Student: A lone tryptophan sits among leucines and prolines at this site on bacterial DNA-deoxyinosine glycosylase.

The target sequence is: MPKPPPTLSPEPSALSLGLPPILGPAPRVLLLGSMPGAESLRQQRYYAHPRNAFWPILCDWLGVPTSMPYAERCAALTAAGVAVWDVLASCHRPGSLDAAIRRSDAVANDLEGLLHRHVTLRQVACNGQTAAQLYERQRPQWPHAPRAATLPSTSPAHAAMSLQDKRRHWHEWLDGACPRPSVTPARQSS

The starting minibinder, 65 residues long, is: DRRFKELYDELLAASAKFTKLAAKKGKMSPEEQAIFKQMQQALISPDKKALEDAIRRAEAYLASQ

The predicted pose of the binder on its target:
Amino acid sequence: MPKPPPTLSPEPSALSLGLPPILGPAPRVLLLGSMPGAESLRQQRYYAHPRNAFWPILCDWLGVPTSMPYAERCAALTAAGVAVWDVLASCHRPGSLDAAIRRSDAVANDLEGLLHRHVTLRQVACNGQTAAQLYERQRPQWPHAPRAATLPSTSPAHAAMSLQDKRRHWHEWLDGACPRPSVTPARQSS
Amino acid sequence: DRRFKELYDELLAASAKFTKLAAKKGKMSPEEQAIFKQMQQALISPDKKALEDAIRRAEAYLASQ
Repeated sequence: MPKPPPTLSPEPSALSLGLPPILGPAPRVLLLGSMPGAESLRQQRYYAHPRNAFWPILCDWLGVPTSMPYAERCAALTAAGVAVWDVLASCHRPGSLDAAIRRSDAVANDLEGLLHRHVTLRQVACNGQTAAQLYERQRPQWPHAPRAATLPSTSPAHAAMSLQDKRRHWHEWLDGACPRPSVTPARQSS
Repeated sequence: DRRFKELYDELLAASAKFTKLAAKKGKMSPEEQAIFKQMQQALISPDKKALEDAIRRAEAYLASQ
């Protein structure tokens, strides 16, 4: 009996399937990436690369430590009215960079269905330019789809902007789009 | 609700196993595409029946592999 081939395809991670959304019962804002990076797919956790700024930025905004277990970080997001997904459901991408996404056979997530079923989602922001471009190509075909803000990419590949500057842009948008109740233990101060 | 949360988490676990397997294969058959779509629809829907059906279908597929 011949053995099965030892490798799946000539290029590792050629086919990528995205993650399910982080989603609670009453989301107010939707944060969209393009497609999870390789480490996020390996761990099945959003923004899992150790140098990705997403969790440092969002945990600081939420007032929780980044050392919190992943499931608890997700629960804190959903309790604050934040949902997380990606524009693409599947694509071929050698490597983990957005530039490597083969757009010719990329399949989008059912963002129209999500927005239709969750009418409380009034604000959308894209994590980086690739997600923004992908979202905008599809948005005009959807009734009630909001325009998306574009936030600086949290990817470590976006090294031109410091963590502090990324945090400032992200927090400014989140504060306006998803204001938290005034019971936060750590007060925001300028 | 605790029953929704338990079903949702079970479907997340099944989805993780399914997507790793499909990625290893390098493409999805029409059946795999239908299962993937059904799981996604159940995750964006607050319907316990949909969650249960998607879990059952995904687990049956995984067991057959």

How do they meet?

Tutor: All structures and outcomes here are computed, so none is an experimental finding. The binder's first helix lies against target Leu17, Pro20 and Gln44. From its second helix, Ile44 reaches that tryptophan, Trp85, while Gln40 and Gln41 form hydrogen bonds nearby.

Student: Taking the best design so far as the incumbent, what's the likely effect of A22L?

Tutor: Likely a gain in binding. In the binder's first helix, Ala22 only grazes target Leu15 and Leu17. Leucine rests against Leu17, plausibly burying more hydrophobic surface. Target Arg117 also trades its contact with binder Ile44 for packing and a hydrogen bond with binder Ser45. The mutation is kept.

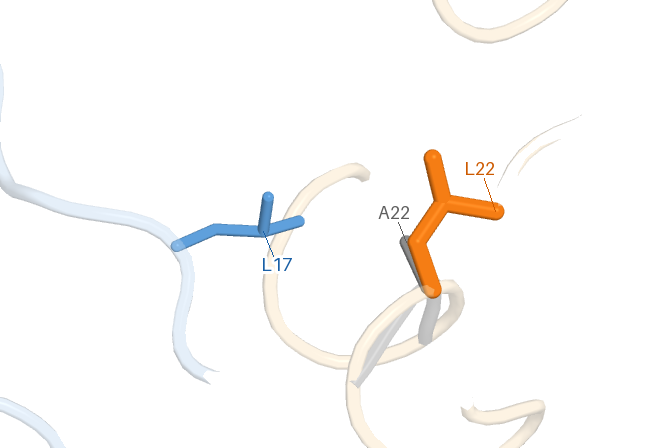
A22L beside target Leu17, with the old side chain gray, the new one orange and target residues blue. Throughout, dashed lines are the polar contacts of just the one model drawn; a bond that most other predictions lack is treated as absent in the text.

Student: Does the mutant with Y8F, A23G and K27R lose or gain affinity?

Tutor: It loses a great deal of predicted affinity. Binder position 8 gives up light contact with target Pro21 and Leu23, while binder Gly23 and Arg27 merely brush the surface. Glycine may loosen the first helix, but the three effects can't be separated. The incumbent stays.

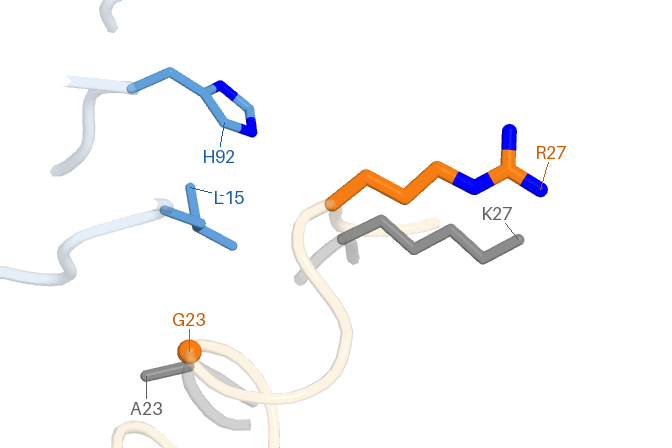
A23G and K27R near target Leu15 and His92.

Student: Do S15H, A34G and P46K together make the association less stable?

Tutor: No, it is predicted to become more stable. Binder His15 covers target Leu19 and Pro20, where serine hardly reaches. Unlike proline, loop residue Lys46 hydrogen-bonds to the target's Arg117 backbone and leans on its His118. Binder position 34 has no lasting contact either way, and binder Tyr8 gains a hydrogen bond to the target's Pro21 backbone. All three carry forward, with credit going to the set.

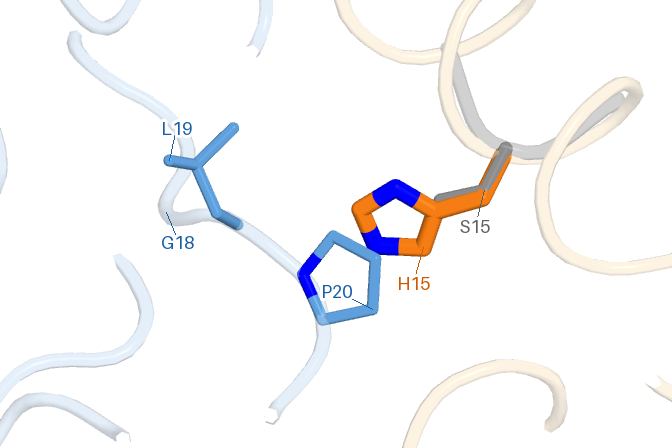
S15H beside target Gly18, Leu19 and Pro20.

Student: What's the binding verdict on H15Y, L43Q and I44W?

Tutor: Unfavorable: much weaker predicted binding, so they're dropped. The mutant can't be placed reliably, leaving its contacts unknown. Glutamine may suit target Pro20 less than leucine does, and tryptophan may crowd the space by target Trp85 and Leu114.

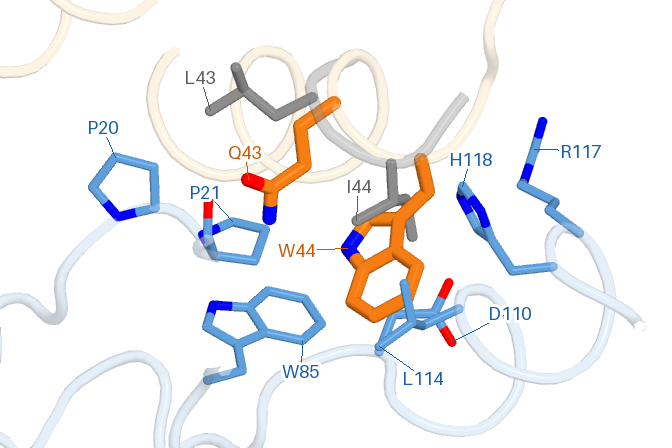
I44W and L43Q laid onto the incumbent's pose, near target Pro20, Trp85 and Leu114.

Student: Is L12V an improvement or a regression?

Tutor: An improvement in predicted binding, and it's kept. Both side chains rest on target Pro20 from the first helix, and binder Leu43 now also reaches target Pro21. Perhaps the shorter valine lets its neighbors settle closer.

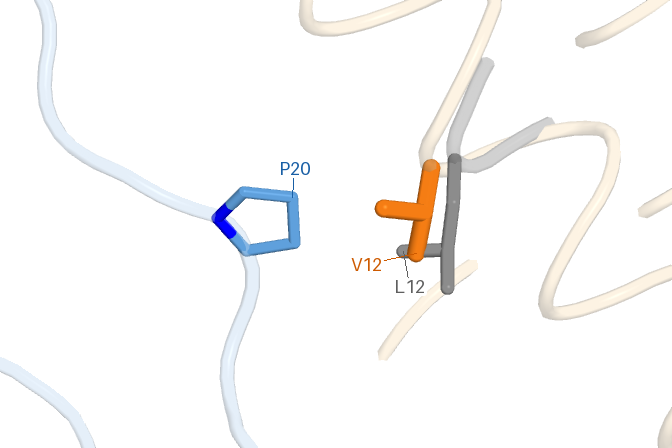
L12V beside target Pro20.

Student: What's the likely effect of M28F?

Tutor: Likely a large loss in binding. Either loop residue lies against target Leu17, and binder Leu22 regains a lapsed contact there, so the contacts don't explain it. Flexible methionine may fit better than a rigid ring, and it stays.

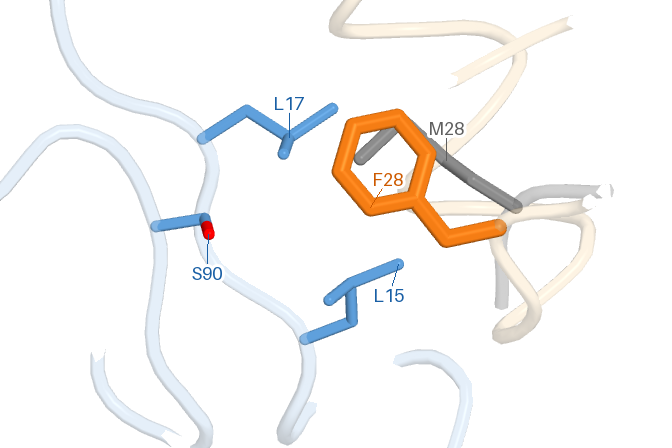
M28F near target Leu15, Leu17 and Ser90.

Student: Does combining V12K, I44L and K46G lose or gain affinity?

Tutor: It loses predicted affinity and is set aside. Binder Lys12 still meets target Pro20. At binder position 44, leucine keeps target Trp85 and Leu114 but loses Asp110, Gly113, Arg117 and the hydrogen bond to His118. Glycine forfeits both contacts of binder Lys46. Any of these changes could contribute.

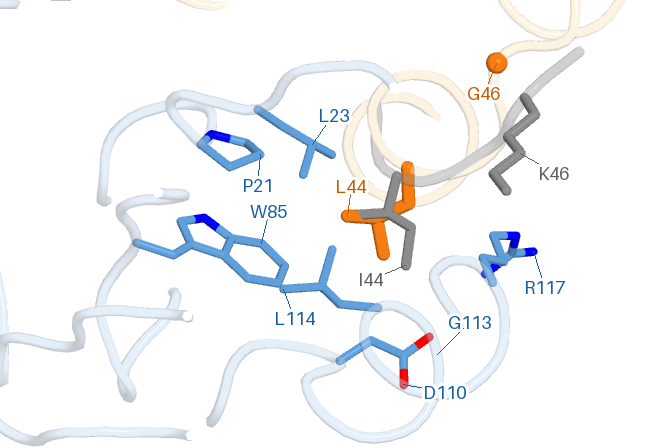
I44L and K46G near target Trp85, Asp110, Leu114 and Arg117.

Student: Does K46L make the association less stable?

Tutor: Yes, it is modelled as less stable. Leucine nestles against target Leu23 and His118, but its side chain can't hydrogen-bond to the target's Arg117 backbone. That polar link seems worth more than extra hydrophobic contact, and lysine stays.

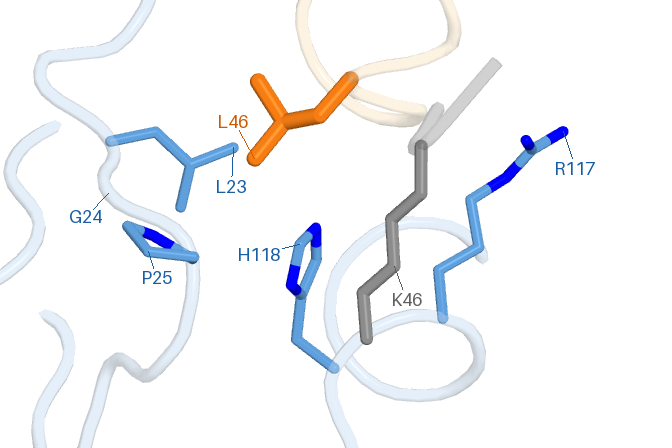
K46L near target Leu23, Arg117 and His118.

Student: What's the verdict on K27L?

Tutor: Unfavorable: far weaker computed binding. In the binder's loop, Lys27 only skims target Leu15. Leucine holds no contact, and the binder sits differently. So faint a contact hardly explains the loss, though an exposed position may prefer a charged residue. The incumbent stands.

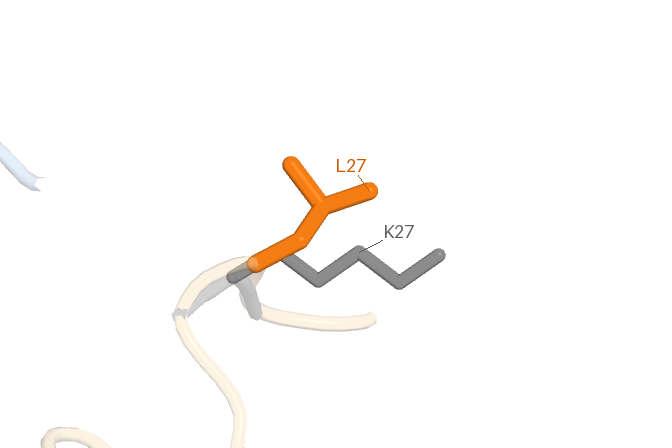
K27L, with the old binder laid onto the new pose and no target residue close enough to draw.

Student: Is the mutant with H15L, G26F and Q40D an improvement or a regression?

Tutor: A large predicted regression, with no trustworthy placement, so it's discarded. Binder Gln40 normally hydrogen-bonds to target Asn109, and aspartate there might repel target Asp110. Replacing the flexible loop glycine, or the histidine over target Pro20, could also matter.

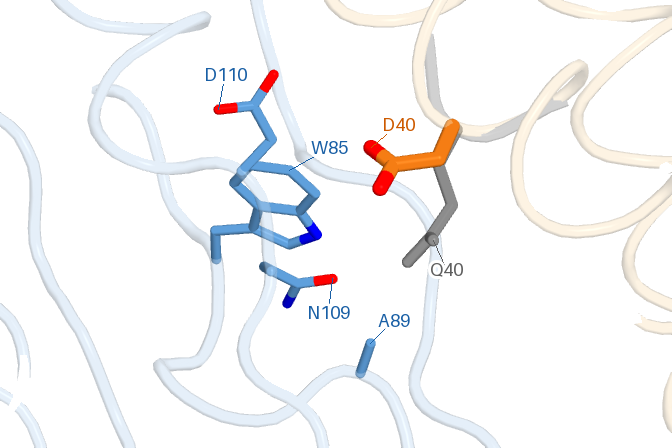
Q40D laid onto the incumbent's pose, near target Trp85, Ala89, Asn109 and Asp110.

Student: What's A16Q likely to do?

Tutor: Likely weaken binding. Both residues touch target Gln44, but binder Lys20, a helical turn away, loses its hydrogen bond to the target's Arg42 backbone. The longer glutamine may get in its way. Alanine stays.

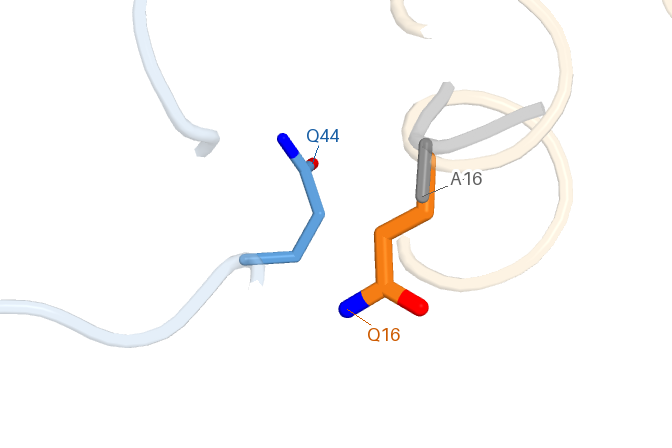
A16Q beside target Gln44.

Student: Does affinity rise or fall with R3K, H15Y and K46G?

Tutor: It is predicted to fall, so none is kept. Binder position 3 remains off the interface, and tyrosine covers target Leu19 and Pro20 as histidine does. Glycine removes the lysine's links to target Arg117 and His118. That arginine also loses its hydrogen bond with binder Gln41, though it gains one with binder Ser45. Disruption here is a plausible cause, but isn't isolated.

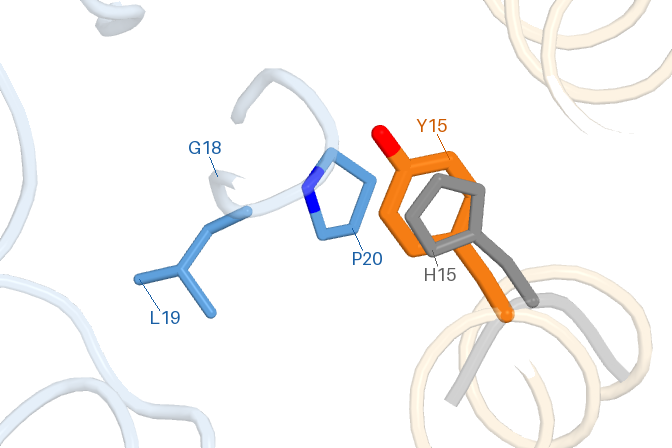
H15Y beside target Gly18, Leu19 and Pro20.

Student: Do K27S, M28L and I44L destabilize the association?

Tutor: Yes, greatly, in the prediction. The binder shifts: its residue 28 moves from target Leu17 to Pro20, its residues 27 and 44 disengage, and its Lys20 and Gln41 lose their hydrogen bonds. No single mutation can be blamed, and the incumbent stays.

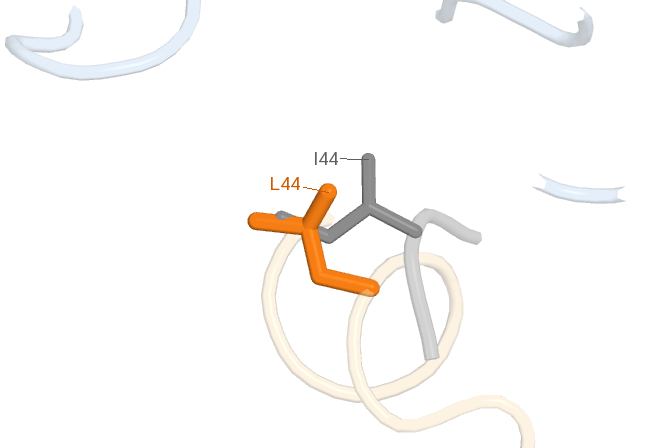
I44L, with the old binder laid onto the new pose and no target residue within drawing range.

Student: What's the binding verdict on Y8R?

Tutor: Unfavorable: binding is expected to be much weaker. The hydrogen bond to the target's Pro21 backbone disappears, and arginine meets target Leu15 in a different pose. Tyrosine may help position the first helix, and it remains.

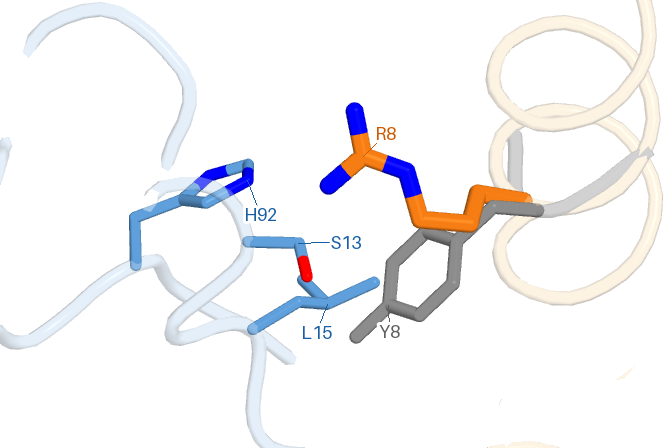
Y8R, with the old binder laid onto the new pose, near target Ser13, Leu15 and His92.

Student: Is Q41R an improvement or a regression?

Tutor: Neither; predicted binding is on par. Glutamine's hydrogen bonds to target Asp110 and Arg117 give way to a positive charge near that same arginine. This looks costly, so the contacts don't explain the tie. Glutamine is retained.

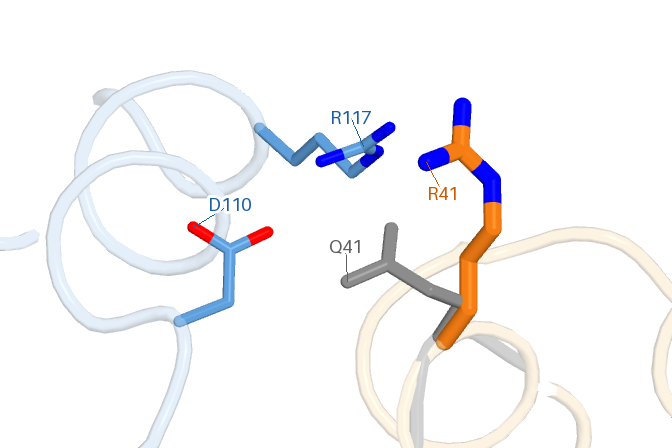
Q41R beside target Asp110 and Arg117.

Student: What's the likely effect of H15M?

Tutor: Likely no real change. Methionine keeps target Pro20 while losing Leu19, suggesting that covering the proline may be enough here. Histidine stays.

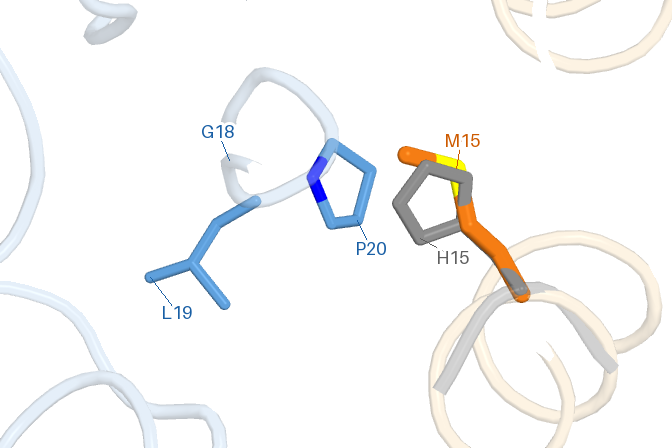
H15M beside target Gly18, Leu19 and Pro20.

Student: Does Y8L lose or gain affinity?

Tutor: It loses heavily in predicted affinity and isn't kept. Leucine has no hydroxyl to offer the target's Pro21 backbone, and ends up against target Leu15 in another pose. Hydrophobicity alone appears insufficient here.

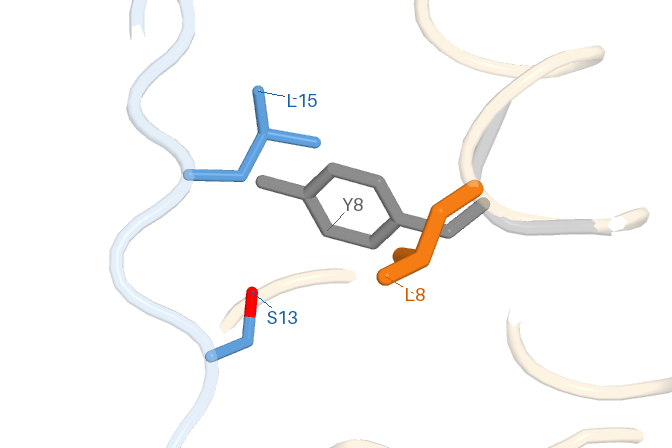
Y8L, with the old binder laid onto the new pose, near target Ser13 and Leu15.

Student: Which design is best overall?

Tutor: The one carrying L12V, S15H, A22L, A34G and P46K. It is predicted to bind far better than the start, with a confidently modelled interface.

Its sequence is: DRRFKELYDELVAAHAKFTKLLAKKGKMSPEEQGIFKQMQQALISKDKKALEDAIRRAEAYLASQ

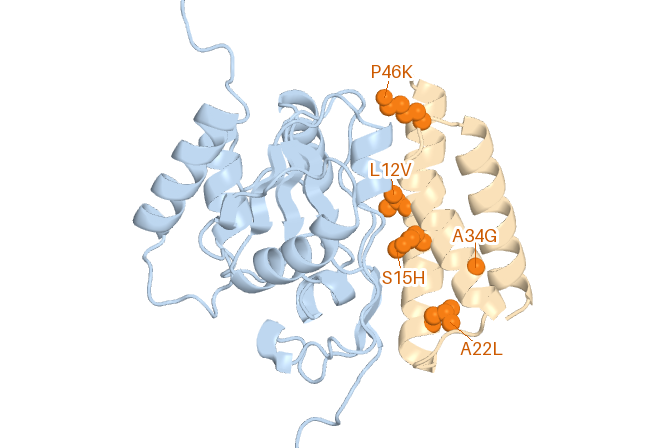
The final complex, with the target pale blue, the binder pale orange and side chains that differ from the start as orange spheres.

Student: What does this target want from a binder?

Tutor: The predictions favor closely fitted cover over its hydrophobic patches. Target Leu17 takes binder Thr19, Phe36 and flexible Met28, with leucine preferred to alanine at nearby position 22. Target Pro20 takes compact binder Val12, Leu43, and histidine or methionine at 15. The patch around target Trp85 and Leu114 takes the binder's branched Ile44.

They also favor hydrogen-bond donors aimed at the target's backbone: binder Tyr8, Lys20 and Lys46. Binder Gln40 and Gln41 add polar links, although position 41 tolerates arginine.

On the binder, they argue against phenylalanine at 28, glutamine at 16, leucine at 27 or 46, and arginine or leucine at 8. Replacing Ile44 or putting an acid at 40 also looks risky, though that evidence comes only from combined mutations.